The target is a pentapeptide repeat-containing protein from Nocardia.

Target sequence: MPSWPTDPDARQALARYLNNLPTDPAAPRTTEMLFNGWGLDLGGSDLSGLDLGGAELGEARLTGARLVDTDLYGAWMLSTDLSGADLTGADLGKAQARDCTLRETTLHGARLMKADFATSDFHGADLTGADLRRGTFSDTDFRGASLRGCRVDSASFCGARLGHCAVAGAAGTIDGPVDVGERSPHWLDGAELAAWFAASGAPAVTVRSLH

Starting binder: MSYKELLKEHLGEEKEKALLKEIEKGLEILEEFKGKPEGIKEAVKEMMELYEKLKKILSKEELEEAKRIVNMSKDSSKEISYIFTFVVNYLDDD

Every structure and effect described here is computed from a model of the complex rather than measured.

## Design 1

Binder E65, in helix 4, makes no steady contact with the target. What does E65→N do?

Result: The edit is predicted to be harmless, but brings no gain and is not kept. N65 also lacks a steady partner, which probably explains the tolerance, although binder I40 leaves target W38 and binder E64 loses its salt bridge to target R134.

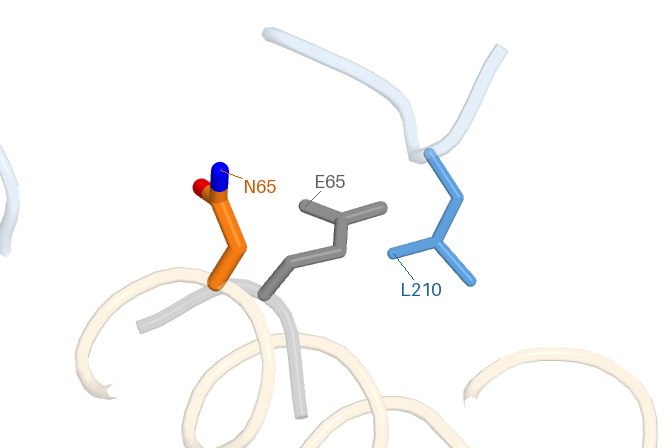
E65→N near target L210, with the old side chain gray, the new one orange and target residues blue. These views use one predicted model apiece and draw its polar contacts as dashes; the text goes by what most predictions agree on, which may be fewer bonds.

## Design 2

Binder M72 (helix 4) rests against target L210, and binder F86 (helix 5) against target W76 and Q96. How do M72→F and F86→E fare together?

Result: They are predicted to be very harmful, leaving no reliable binding arrangement, and the baseline stands. Replacing an aromatic ring with a charge beside tryptophan is plausibly costly, but the bulkier F72 may contribute.

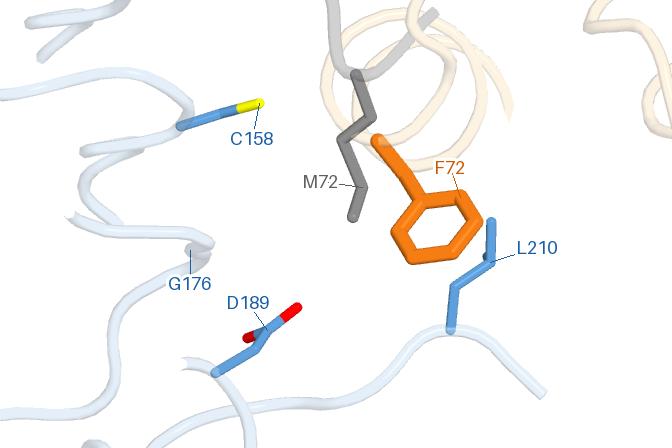
M72→F with target C158, G176, D189 and L210.

## Design 3

Binder I40 (helix 3) touches target W38, E56 and W76. Binder Y82 (helix 5) hydrogen-bonds to target Q96 and lies against R98. What follows from I40→Y with Y82→R?

Result: This pair is predicted to be harmful and is dropped. Of those target partners, Y40 retains only W76 and R82 only R98, while binder P37 picks up target E56. Placing two arginines together may be unfavorable, as may separating position 40 from E56.

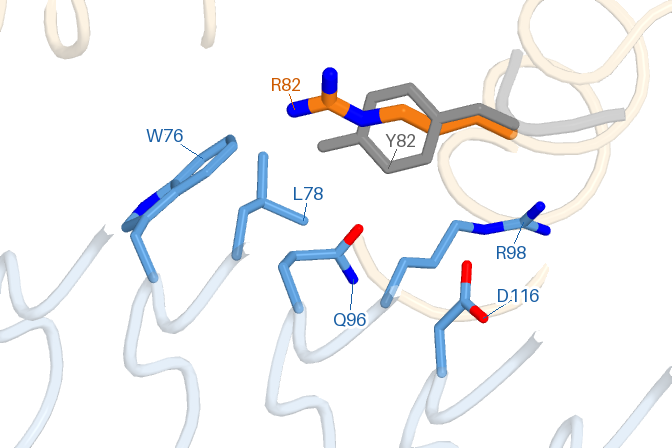
Y82→R with target W76, Q96, R98 and D116.

## Design 4

In binder helix 5, N89 touches target K114 and hydrogen-bonds to the R134 backbone. Binder Y90 contacts target G74, W76 and Q96, and its backbone bonds to K94. Binder loop residue D94 grazes target K114 and R134. What happens with N89→H, Y90→L and D94→N?

Result: The combination is predicted to be severely harmful and is discarded. The binder cannot be placed with confidence, perhaps because two well-connected neighbors change at once.

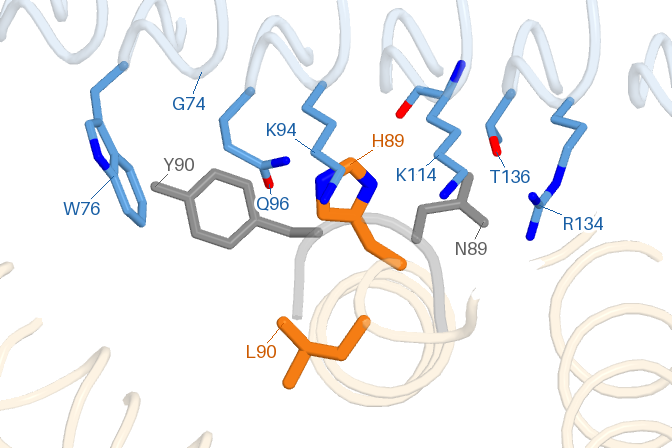
N89→H and Y90→L, overlaid on the baseline's pose, with target W76, K94, Q96, K114 and R134.

## Design 5

Binder H10 (helix 1) has no steady target partner, while binder loop residue P37 touches target W38. Do H10→F and P37→K matter?

Result: Predicted to be harmless but no improvement, they leave the baseline unchanged. K37 still meets W38, possibly through lysine's hydrocarbon stem, and the backbone of binder K78 gains a hydrogen bond to target R98.

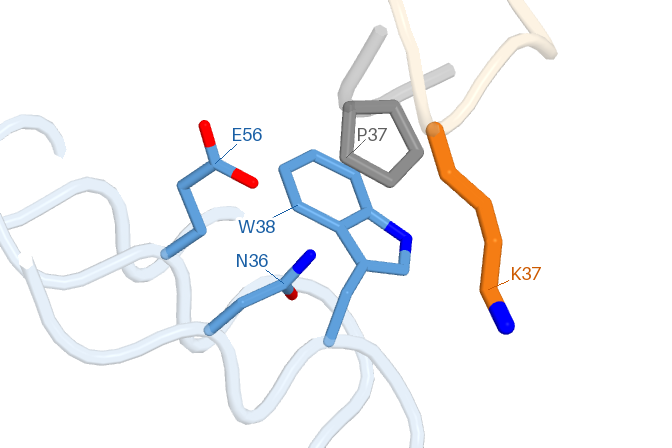
P37→K with target N36, W38 and E56.

## Design 6

In binder helix 4, E65 has no lasting target contact and I69 only brushes target L210. What do E65→M and I69→R do?

Result: Together they are predicted to be very harmful, with no dependable pose, and neither is kept. The sparse contacts do not explain this. Position 65 tolerates asparagine, which casts suspicion on R69, but methionine is not tested alone.

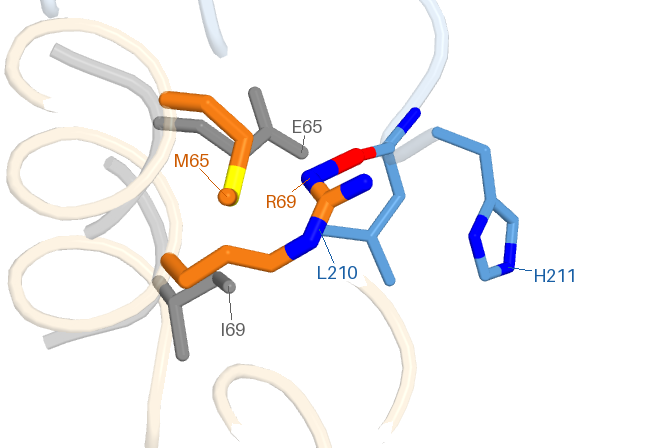
I69→R and E65→M near target L210 and H211.

## Design 7

Binder S81 (helix 5) hydrogen-bonds to target R98, binder F86 sits against target W76 and Q96, and binder loop residue D93 grazes target K94. How does a design with S81→A, F86→I and D93→K compare?

Result: The model finds no convincing placement, and the set is predicted to be strongly harmful. The baseline stays. Branched isoleucine may be a poor substitute for a flat ring against W76, though the other edits could share responsibility.

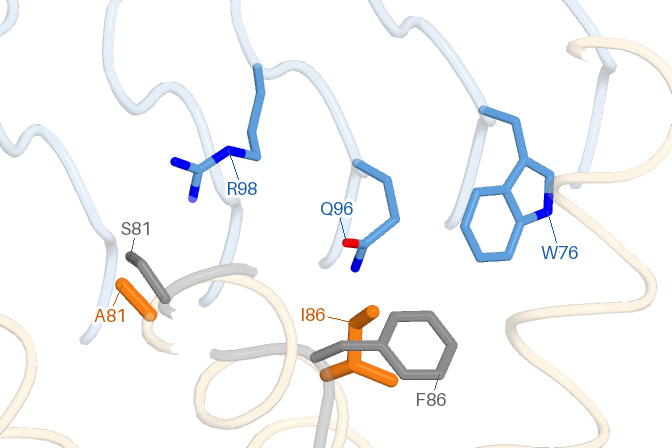
F86→I and S81→A with target W76, Q96 and R98.

## Design 8

Binder E64 (helix 4) forms a salt bridge with target R134. What if E64→I accompanies F86→I, which replaces the ring against target W76 and Q96?

Result: This is also predicted to be very harmful, gives no trustworthy pose and is set aside. All three designs replacing F86 fare much worse, suggesting that its ring matters, although none isolates it.

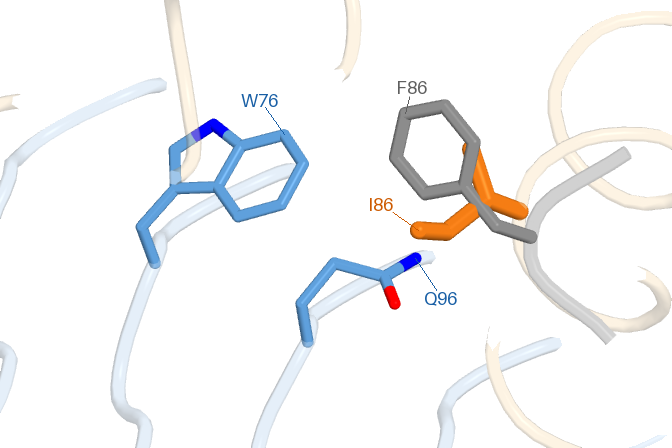
F86→I with target W76 and Q96.

## Design 9

D93, in the binder's terminal loop, makes only glancing contact with target K94. What is the effect of D93→P?

Result: Proline is predicted to be harmless, with no advantage, so the baseline keeps D93. P93 brushes K94 just as lightly, suggesting that the negative charge contributes little here.

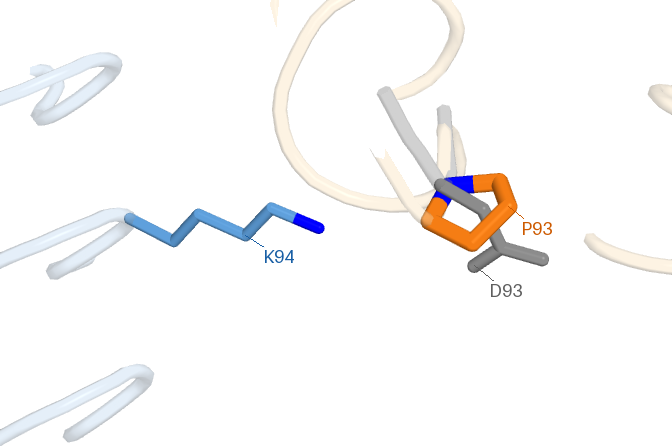
D93→P beside target K94.

## Design 10

Binder I83 lies in helix 5 without a steady target contact. Does shortening it by one carbon, I83→V, change anything?

Result: The edit is predicted to be helpful and enters the baseline. V83 has no steady target contact either. Elsewhere, the binder's K78 backbone gains a hydrogen bond to target R98, while binder I40 and F86 lose target W38 and Q96, respectively. Direct contacts do not explain the gain; a shift in helix packing might.

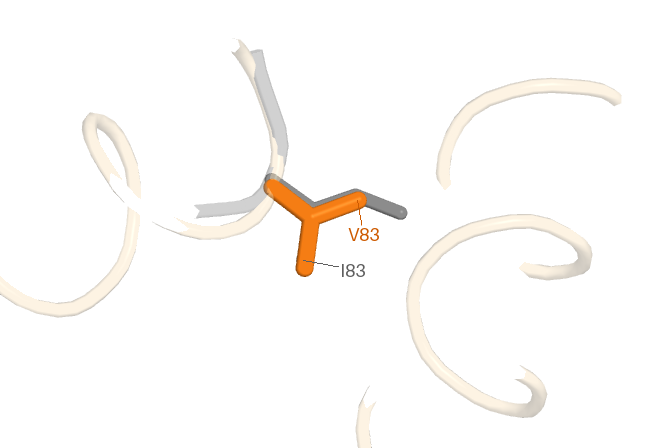
I83→V, with no target residue close enough to draw.

## Design 11

Binder P37 touches target W38. Binder R68 (helix 4) forms a salt bridge with target D175 and lies against the like-charged R208. Binder N89 contacts target K114 and hydrogen-bonds to the backbones of K114 and R134. What comes of P37→V, R68→Y and N89→A?

Result: These edits are predicted to be highly harmful and are not adopted. No reliable pose emerges. Removing both the charge at 68 and the amide at 89 is a plausible cause, but the effects cannot be separated.

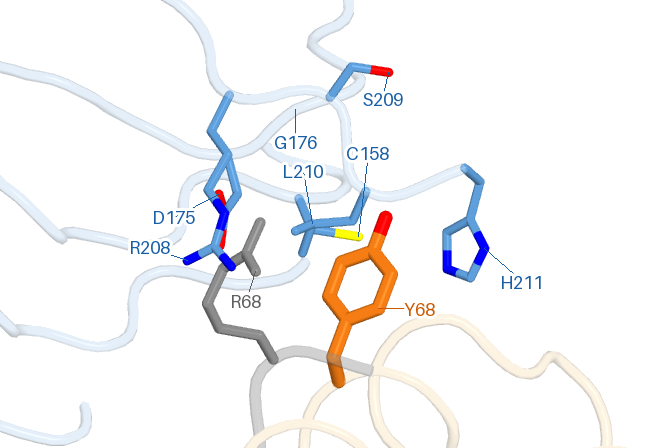
R68→Y with target D175, R208 and their neighbors.

## Design 12

Binder I40 now touches target E56 and W76, and binder loop residue S76 has no steady partner. Binder Y82 still bonds to target Q96 and leans on R98. How do I40→R, S76→A and Y82→F perform?

Result: The trio is predicted to be helpful and is carried forward. R40 forms a salt bridge with E56 while staying against W76, and F82 keeps R98 but gives up the Q96 bond. Binder F86 regains target Q96, and binder D92 bridges to target R134. Compared with design 3, a complementary charge at 40 and a neutral ring at 82 seem a better match, though no single edit can be credited.

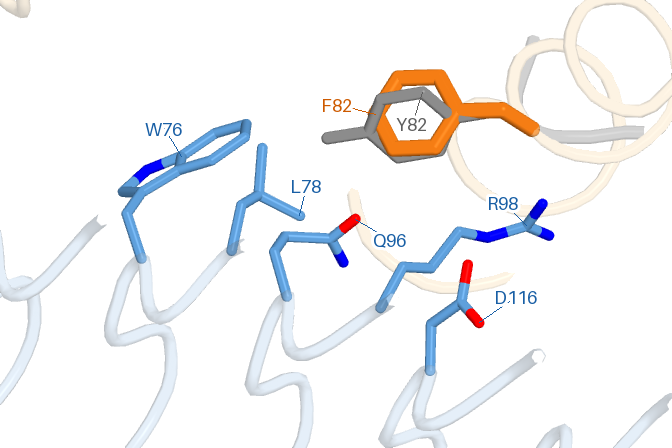
Y82→F with target W76, Q96, R98 and D116.

## Design 13

Binder N89 rests on target K114 and hydrogen-bonds to the backbone of target R134. What does N89→F do alone?

Result: It is predicted to be very harmful, so N89 stays. F89 merely skims target K94 and R134. Binder K78 loses its bond to target R98, and binder D92 its salt bridge to target K114. New hydrogen bonds from binder R40 to the target G54 backbone and from binder K67 to target T136 apparently do not compensate. The site likely needs a compact polar group that can bond to backbone.

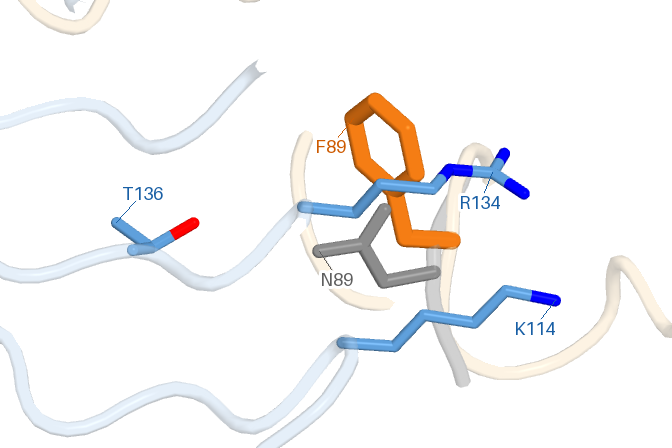
N89→F with target K114, R134 and T136.

## Design 14

Binder A43 (helix 3) makes no steady target contact. Binder loop residue D92 forms salt bridges with target K114 and R134, and its backbone bonds to target K94. What happens with A43→M and D92→S?

Result: Both join the baseline, as the pair is predicted to be helpful. M43 reaches target W76, while S92 keeps the backbone bond and hydrogen-bonds to K114. Binder D94 takes over both salt bridges, and binder F33 and K41 lose target W76 and T31, respectively. The gain may come from methionine's longer nonpolar reach, the rearranged tail, or both.

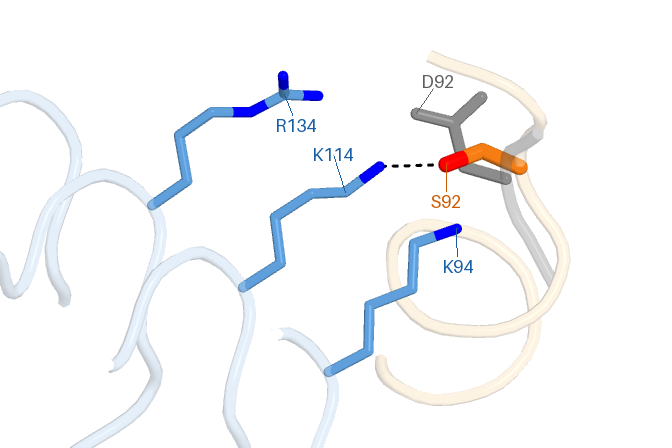
D92→S with target K94, K114 and R134.

## Design 15

Binder P37 touches target W38 and E56, binder E64 pairs with target R134, and binder S81 hydrogen-bonds to target R98. What do P37→E, E64→M and S81→A do?

Result: They are predicted to be harmful, and the baseline holds. E37 keeps only W38, M64 touches R134 without a salt bridge, and A81 scarcely reaches R98, which also loses its bond to binder K78. Weaker polar pairing with the two arginines is a likely reason, and E37 may also be repelled by E56.

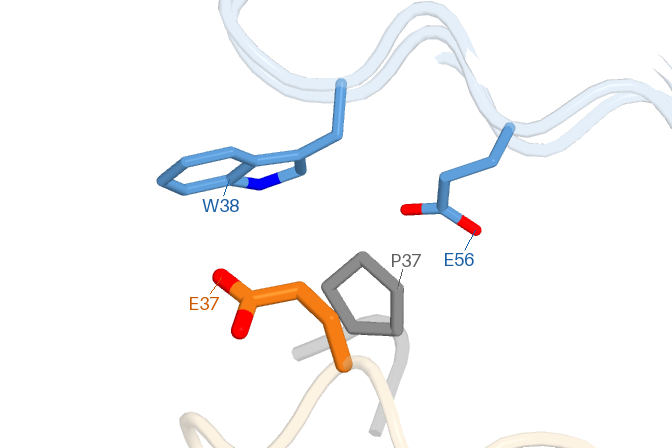
P37→E with target W38 and E56.

## What the target wants

The best binder overall is design 14: MSYKELLKEHLGEEKEKALLKEIEKGLEILEEFKGKPEGRKEMVKEMMELYEKLKKILSKEELEEAKRIVNMSKDASKEISFVFTFVVNYLSDD

It carries I40→R, A43→M, S76→A, Y82→F, I83→V and D92→S, and is predicted to be far better than the start, with a confidently modelled interface.

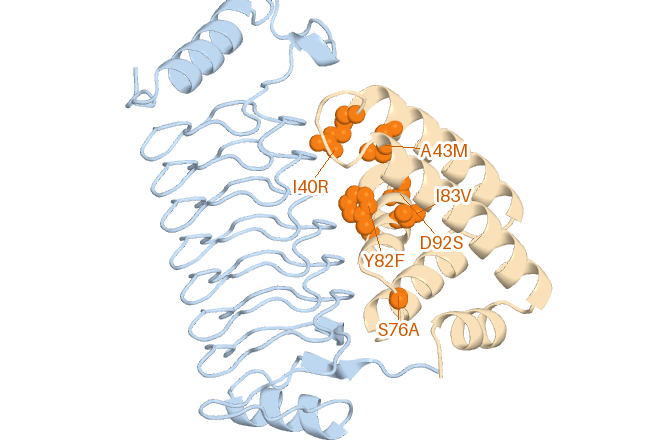
The final complex, with the target pale blue, the binder pale orange and side chains that differ from the start as orange spheres.

The predictions favor covering target W76 with aromatic rings at binder positions 86 and 90, joined in the best design by methionine at 43 and an arginine at 40 that also pairs with target E56. Beside target R98, they favor serine at 81 and a neutral ring at 82. Valine is preferred to isoleucine at 83, despite making no steady target contact.

The target's basic patch of K94, K114 and R134 appears to suit polar binder residues: asparagine at 89, serine at 92, and acids at 64 and 94. Near the target's C-terminus, binder R68 supplies a positive charge for target D175, and binder M72 a nonpolar surface for target L210.

The clearest edit to avoid is phenylalanine at 89. With less certainty, because the edits come in groups, the predictions also disfavor replacing binder F86, Y90 or R68, putting arginine at 69 or 82, and removing the polar partners of target R98 and R134.